The starting design is a 91-residue helical minibinder, modelled against a RanBD1 domain-containing protein from a flowering plant.

Target: MHQIMQMMPSSPSVKKSEEKGIVVVHEVKCKLYVKSIDPADKDSWKDKGTGQLSIRCKEGISKGSADSKPTVIVRNDVGKVLLNALLYPGIKTSAQKNSLVVIFHTSDEGGDNNNVVARTFLIRTKSAEDRNKLATAIQEYAPAS

Starting design: QSEGGGLSLREKKRAERAWGRLLRAALRYLASQPRSPERESIIRSIRRSLKQTKRDYLRLLRQMAAAGISVEGDEQEEEEEERQQQRQQQQ

Backbone model:
């Protein structure tokens, strides 16, 4: 298996397995909060931590297509995933100061897919400018309805 | 200066109001979509969330008053910020 250069992977005329490339189309540092679903919880907004938010799409598929699988991922500084959710048609955001409030649909992993679980997140950025850029990116890359 | 991981009372109160605006926008969008069992389920969930944000907002107002934080001043500032955002949207 050491003839990589001479084998010239049969890539030009034969497709290598898929362009599994992912393009990161937006990044911003943020603090993430999630609305508690427990009605007895007096602290209604839970701190999920600080991380880097990225919006990711499949390479080579036009934006606005659901096939691009546009995904919001937030990771903290040790690599833990704090949020992993698809952008969806009709997604809305609401601004307040340096933050966005947004609903993401999460499937209950390891659970049943029959019910969509909506969770509300507050995404705080360092400035209103960063907040506005994020809101614009969410709208730009969300699938067309 | 807010530290640690928590939101201040003002920030939580404003977050509830922003959440309410988001929920109402979502209802308007869904009202324009074809009817389906999924749509109806989401609408019911949004209605429950609107009741929750209303209760949480009122509780936060009481907590702010008990802490000596001016509710009237904060609401005036919040309304001015909303006007500025709407002006930008109209361009």
């Amino acid at each position: 298996m050491h003839q990589i250069m001479q084998m010239m992977p049969s890539s030009p005329s034969v497709k290598k397995s898929e362009e599994k490339g992912i393009v990161v189309v937006h990044e911003v540092k943020c603090k993430l909060y999630v609305k508690s679903i427990d009605p007895a919880d007096k602290d209604s907004w839970k701190d999920k931590g600080t991380g880097q938010l990225s919006i990711r799409c499949k390479e080579g598929i036009s934006k606005g297509s659901a096939d691009s699988k546009p995904t919001v991922i937030v990771r903290n500084d040790v690599g833990k995933v704090l949020l992993n959710a698809l952008l969806y048609p009709g997604i809305k955001t609401s601004a307040q100061k340096n933050s966005l409030v947004v609903i993401f649909h999460t499937s209950d992993e390891g659970g049943d897919n029959n019910n969509v679980v909506a969770r509300t997140f507050l995404i705080r950025t360092k400035s209103a400018e960063d907040r506005n850029k994020l809101a614009t990116a969410i709208q730009e890359y969300a699938p067309a309805s | 200066q807010s530290e640690g991981g928590g939101l201040s009372l003002r920030e939580k109160k404003r977050a509830e109001r922003a959440w309410g605006r988001l929920l109402r926008a979502a209802l308007r969008y869904l009202a324009s979509q074809p009817r389906s069992p999924e749509r109806e389920s989401i609408i019911r969930s949004i209605r429950r969330s609107l009741k929750q944000t209303k209760r949480d907002y009122l509780r936060l107002l009481r907590q702010m008053a008990a802490a000596g934080i001016s509710v009237e001043g904060d609401e005036q500032e919040e309304e001015e910020e909303e006007r500025q955002q709407q002006r930008q949207q109209q361009q």

The binder lays its first helix across the target's strands, from W45 and K35 to V101 and I103. Its leading loop runs past target Y33, and its second helix reaches target K35 and S36. Every structure and binding change here is a computer prediction, not an observation. Each mutant is compared with the baseline, the best design so far.

## Mutant 1

Q: Binder A15, in helix 1, rests against target W45. What does A15D do?

A: Predicted binding is far weaker, and no reliable pose emerges. A carboxylate is probably costly to bury against tryptophan.

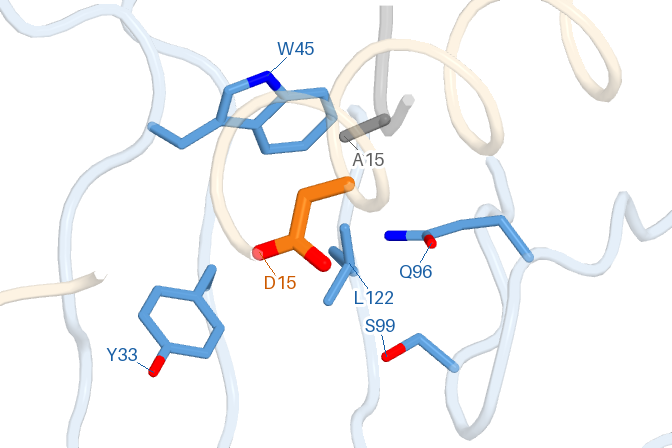
A15D overlaid on the baseline pose near target W45 and L122, with the old side chain gray, the new one orange and target residues blue. These views use one predicted model apiece and draw its polar contacts as dashes; some don't hold up in repeat predictions, and the text doesn't count them.

## Mutant 2

Q: Binder A18, in helix 1, touches target Q96 and V101 and makes a backbone hydrogen bond to S94. Binder D56, in helix 2, forms a salt bridge with target K35. How does A18Q+D56E fare?

A: It ranks far lower, with no dependable pose. Glutamine may fit poorly in alanine's space, but the two effects cannot be separated.

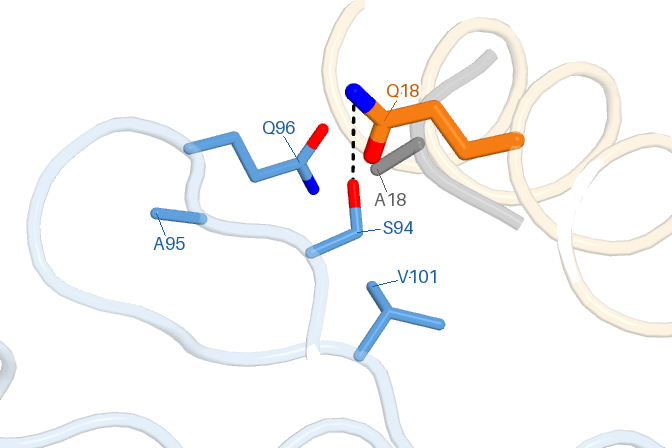
A18Q beside target S94, Q96 and V101.

## Mutant 3

Q: What about A18I alone, at the same spot beside target S94, Q96 and V101?

A: It is expected to reduce affinity. Isoleucine touches all three, but the hydrogen bonds from binder positions 18 and 21 to target S94 disappear, as does binder W19's contact with target V101. The branched side chain may nudge the helix out of place.

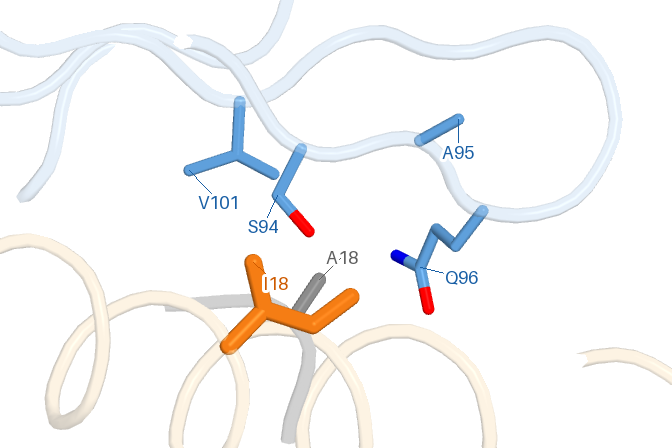
A18I beside target S94, Q96 and V101.

## Mutant 4

Q: Binder E16, in helix 1, pairs with target K35 and hydrogen-bonds to S44 and W45. What follows from E16K?

A: The mutant is predicted to bind much more weakly, and its placement is uncertain. Lysine probably repels target K35, and it cannot accept hydrogen bonds as glutamate does.

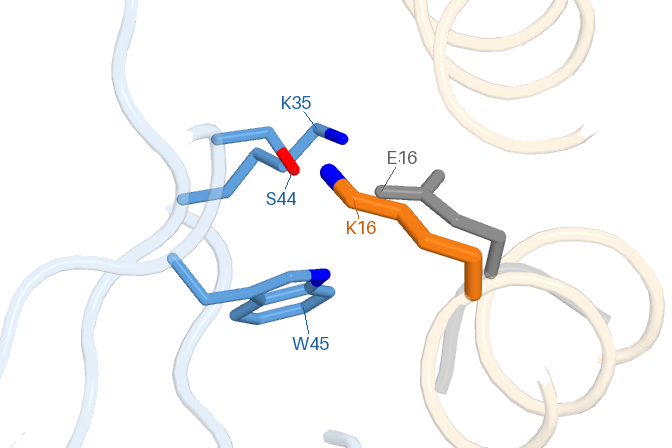
E16K overlaid on the baseline pose near target K35, S44 and W45.

## Mutant 5

Q: How does A18L change binder A18's fit against target S94, Q96 and V101?

A: Predicted binding is far weaker. Leucine keeps only S94 as a neighbor, and the binder's R21 and W19 lose their links to target S94 and V101. Contacts appear elsewhere, including binder I42 with target H105, suggesting that the binder shifts to accommodate another branched side chain.

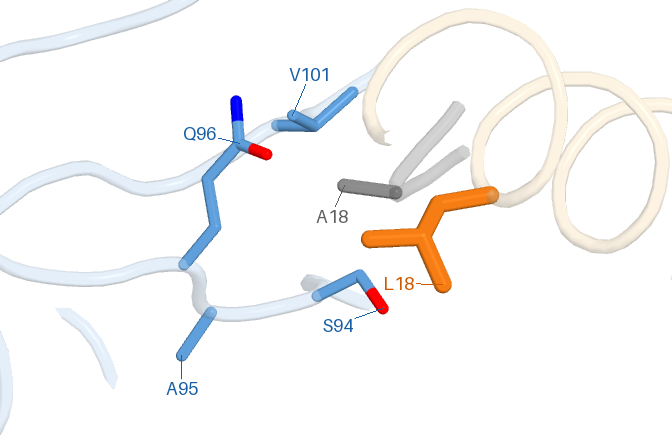
A18L beside target S94, Q96 and V101.

## Mutant 6

Q: Binder R14, in helix 1, touches target Q96 near the like-charged K97, while binder E16 pairs with target K35. What does R14K+E16R do?

A: It ranks far lower and finds no convincing pose. R14K preserves charge, so the reversal at 16 is the likelier cause, though this pair cannot establish that.

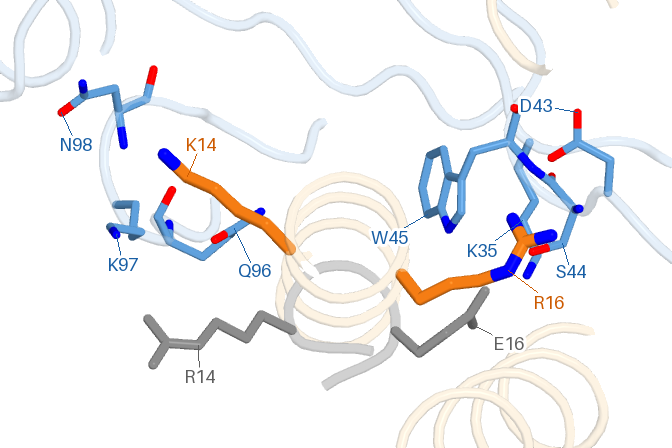
R14K+E16R overlaid on the baseline pose near target K35, W45, Q96 and K97.

## Mutant 7

Q: Binder L22, in helix 1, nestles among target K92, T93, V101, V102 and I103. How does L22Y fare?

A: A large drop in affinity is expected, and the pose is unreliable. Tyrosine's rigid ring and hydroxyl probably fit this largely nonpolar patch poorly.

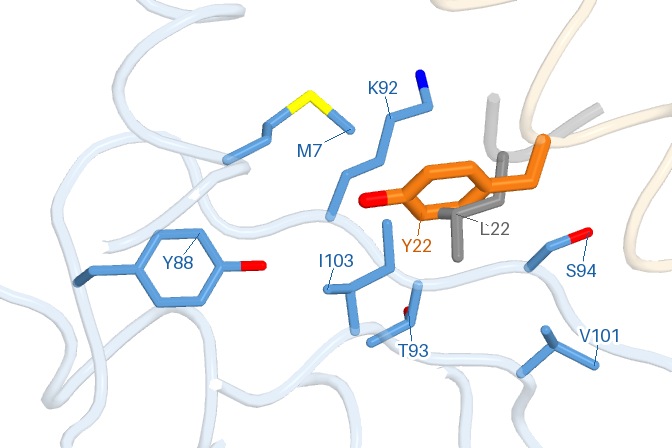
L22Y among target K92, T93, V101 and I103.

## Mutant 8

Q: In the leading loop, binder G5 makes a backbone hydrogen bond to target Y33, which binder G6 only grazes. What does G5S+G6I do?

A: Predicted binding is much weaker. Serine keeps the bond and adds one to target D47, while isoleucine finds no lasting partner. These contacts do not explain the drop, though the loop may need glycine's flexibility.

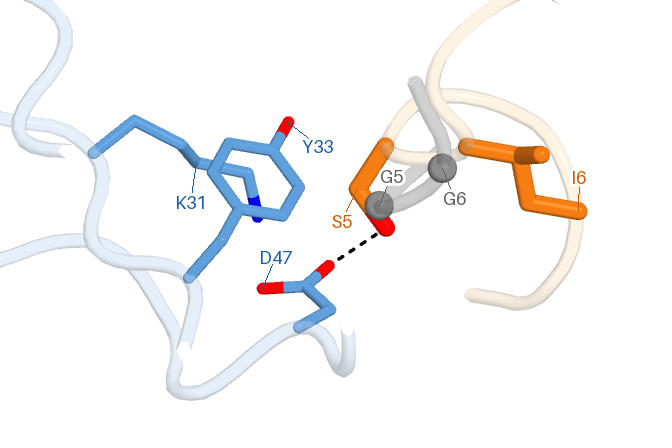
G5S+G6I near target K31, Y33 and D47.

## Mutant 9

Q: L22I replaces the binder leucine beside target K92, T93 and V101 to I103 with its isomer. What happens?

A: The mutant ranks lower. Isoleucine keeps target T93, V101 and I103 and gains S94, but loses K92 and V102. Binder A18's bond to target S94 also goes. Side-chain shape seems to matter here as well as hydrophobicity.

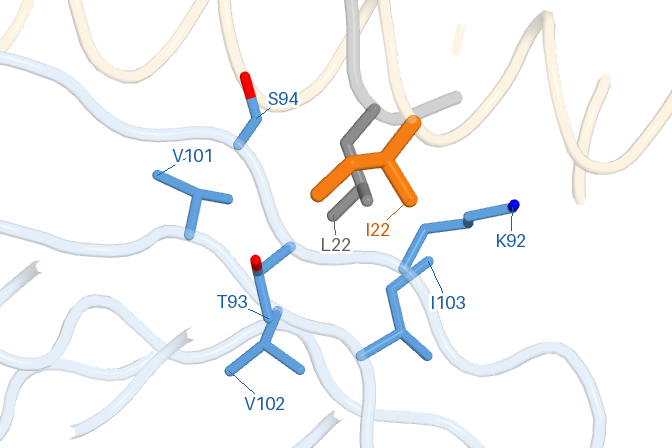
L22I among target K92, T93, S94, V101 and I103.

## Mutant 10

Q: What does E16R do alone, replacing the binder glutamate that links target K35, S44 and W45?

A: It is predicted to bind far more weakly, with no settled pose. This mutation is thus sufficient for a drop like that of mutant 6. Both lysine and arginine probably suffer from facing target K35.

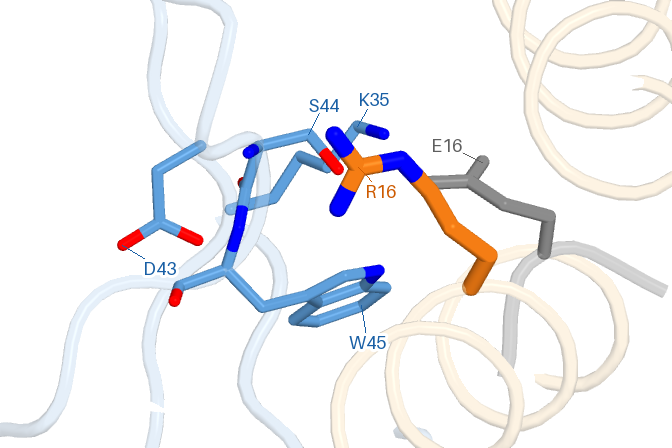
E16R overlaid on the baseline pose near target K35, S44 and W45.

## Mutant 11

Q: D56N removes the charge from helix 2's salt bridge with target K35. How does it fare?

A: Predicted binding is essentially unchanged. Asparagine only brushes target K35 and D43, while binder Y29 gains contacts with target K92 and S145. This bridge appears dispensable, perhaps because binder E16 also pairs with K35.

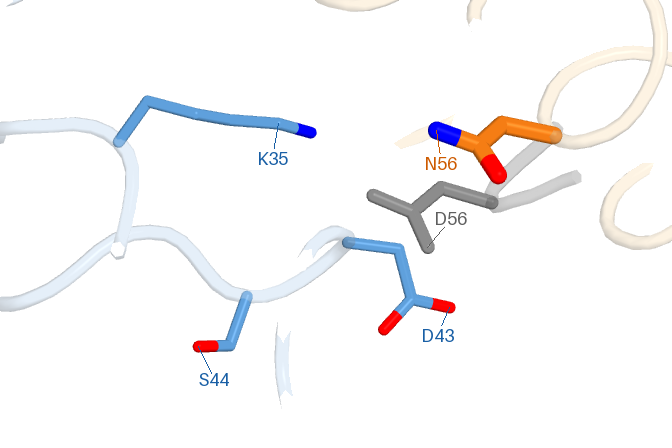
D56N near target K35, D43 and S44.

## Mutant 12

Q: Binder L7, in the leading loop, lies on target Y33 and W45, and binder R14 touches target Q96. What does L7W+R14T do?

A: It ranks far lower, without a trustworthy pose. Tryptophan may crowd the target's rings, but the shortened side chain at 14 could also contribute.

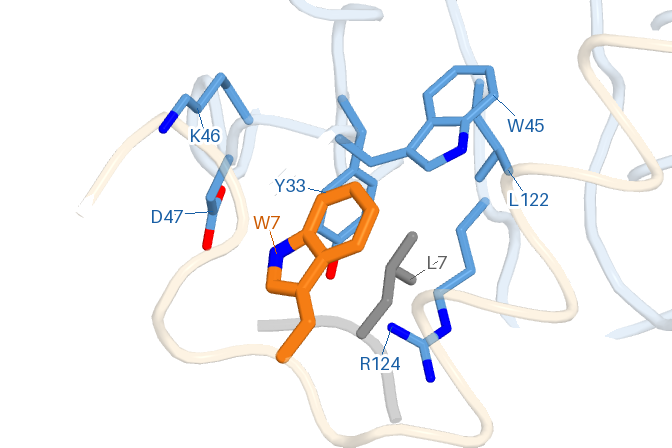
L7W overlaid on the baseline pose near target Y33, W45 and L122.

## Mutant 13

Q: Binder G4, in the leading loop, makes a backbone hydrogen bond to target K31, and binder A15 rests on target W45. What follows from G4A+A15M?

A: The pair is expected to reduce affinity greatly. Methionine touches target W45 and L122, but position 4 loses its hold, and binder R21 no longer bonds to target S94. A stiffer loop or a crowded helix could be responsible.

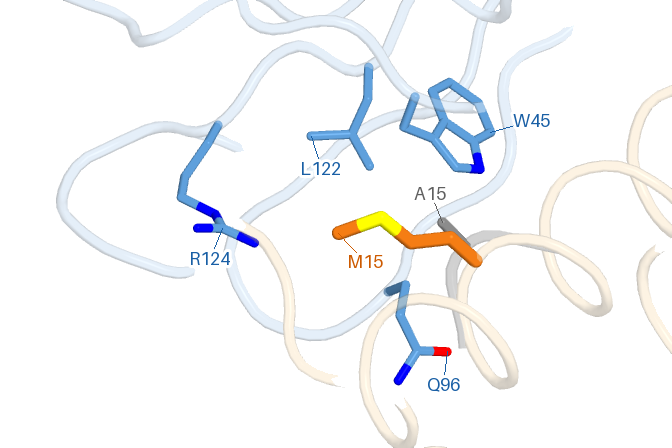
A15M beside target W45 and L122.

## Mutant 14

Q: A15Y+D56W puts aromatic rings where the binder touches target W45 and pairs with target K35. How does it fare?

A: Predicted binding is weaker. Tyrosine contacts target W45, Q96, S99 and L122 and hydrogen-bonds to S99 and R124. Tryptophan touches target S44 instead of K35, and binder E16 loses its bond to target W45. The added bulk may disturb that anchor, though neither mutation is tested alone.

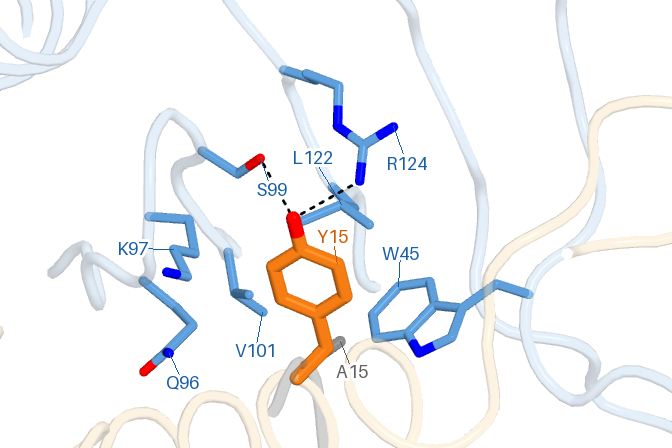
A15Y among target W45, Q96, S99, L122 and R124.

## Mutant 15

Q: Binder P37 and E38, in helix 2, make no lasting contact with the target. What does P37A+E38R do?

A: It is expected to enhance affinity and becomes the baseline. Neither new residue holds the target steadily, and the added contact between binder R14 and target K97 hardly explains the gain. A change in the helix's shape or charge may help indirectly.

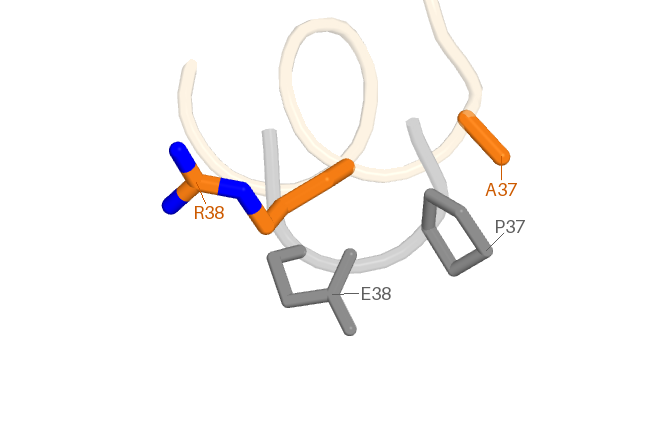
P37A+E38R, with no target residue close enough to be drawn.

## Mutant 16

Q: Binder W19, in helix 1, lies against target K35, V101 and T120 and hydrogen-bonds to T120. How does W19E fare?

A: It is predicted to bind more tightly and is carried forward with P37A+E38R. Glutamate keeps a hydrogen bond to target T120 and forms a salt bridge with K35. Binder L7 and L22 gain contacts with target L122 and S94, respectively, while binder R14 loses target Q96 and K97, and binder A18 loses its bond to S94. Charge pairing probably suits this spot better than a large ring.

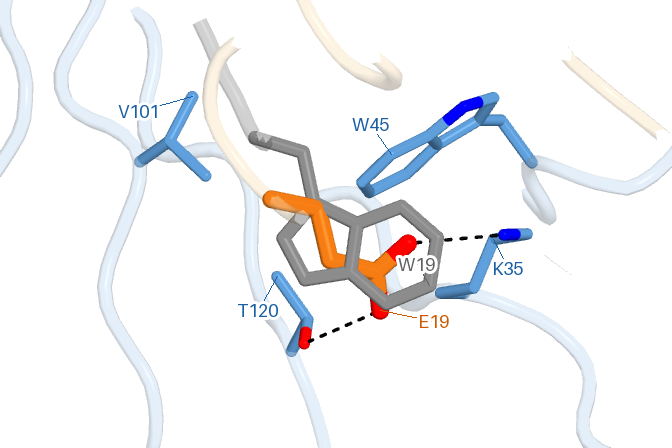
W19E beside target K35, V101 and T120.

## Mutant 17

Q: In the current baseline, binder Q85 in helix 3 touches target A95. What does Q85E do?

A: It ranks about level, so the baseline stays. Glutamate forms a salt bridge with target R131, and binder A25 meets target K92. Water may compete for the new charge pair, limiting its value.

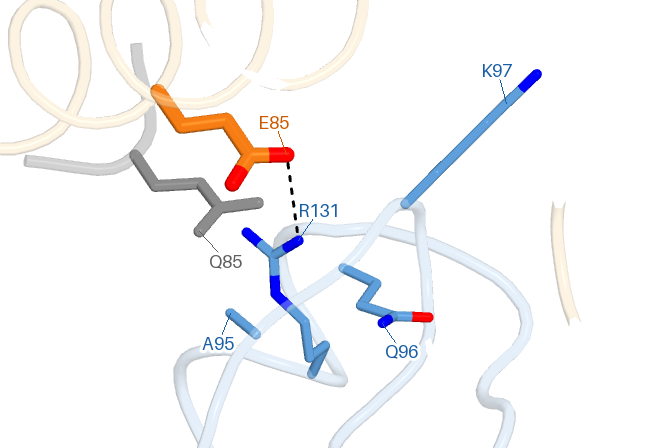
Q85E near target A95 and R131.

## Mutant 18

Q: In helix 2, binder A37 now skims target N113 and N114, and binder R38 lies against target N113 and V116. What does A37T+R38L do?

A: Predicted binding hardly changes, and the baseline stays. Threonine has no steady partner, leucine keeps target V116, and binder S41 loses its links to target N114. Arginine's charge therefore seems unnecessary at 38.

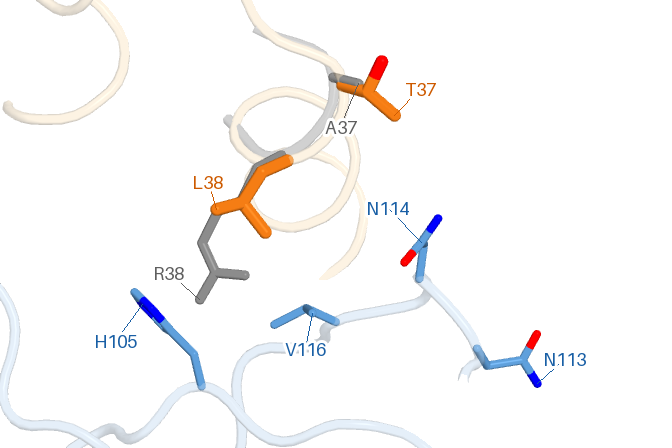
A37T+R38L near target N113, N114 and V116.

## Mutant 19

Q: Binder L7 now touches target Y33, W45 and L122, and binder A18 touches target V101. How does L7M+A18M fare?

A: It ranks about the same and is not kept. M7 retains leucine's partners, while M18 adds target S94, A95 and Q96. Unbranched methionine may fit where leucine and isoleucine struggled at 18, although the changed baseline and accompanying mutation cloud that comparison.

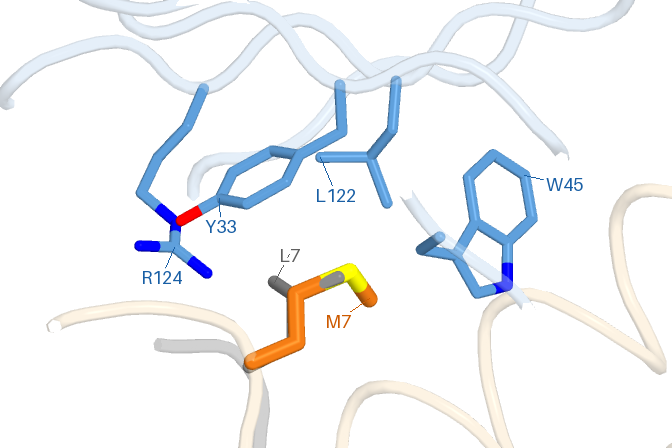
L7M beside target Y33, W45 and L122.

## The resulting design

The best design is mutant 16, carrying W19E+P37A+E38R. It ranks far higher than the start, and its interface is predicted with confidence.

Final sequence: QSEGGGLSLREKKRAERAEGRLLRAALRYLASQPRSARRESIIRSIRRSLKQTKRDYLRLLRQMAAAGISVEGDEQEEEEEERQQQRQQQQ

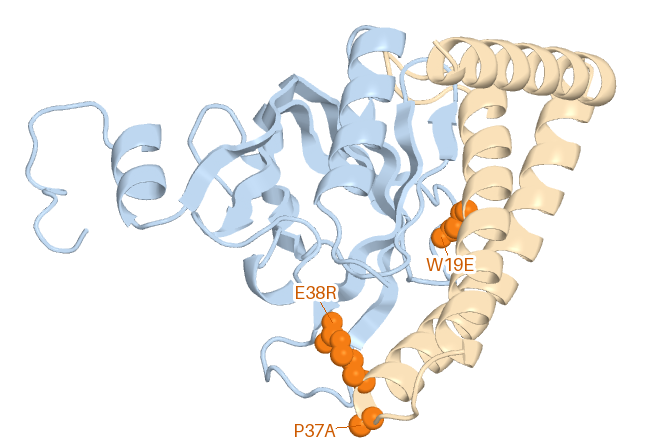
The final complex, with the target pale blue, the binder pale orange and the side chains that differ from the start as orange spheres.

The predictions favor acidic residues at binder positions 16 and 19, both paired with target K35, with E16 also bonding to target S44 and W45 and E19 to target T120. They favor leucine at binder 22 against target V101 and I103, and a flexible nonpolar side chain at binder 7 against target Y33, W45 and L122. Alanine remains the best-supported choice at binder 15 and 18.

Binder E11 and K12 add salt bridges to target R124 and D43, though neither is tested. Helix 2 meets the target around N113 to A118, where positions 37 and 38 tolerate some variety. The charges at binder 56 and 85 appear to matter little.

The predictions argue against positive charge at binder 16, aspartate at 15, leucine or isoleucine at 18, and tyrosine or isoleucine at 22. Bulk at 15 and replacement of the leading loop's glycines also look risky, though that evidence comes only from paired mutations.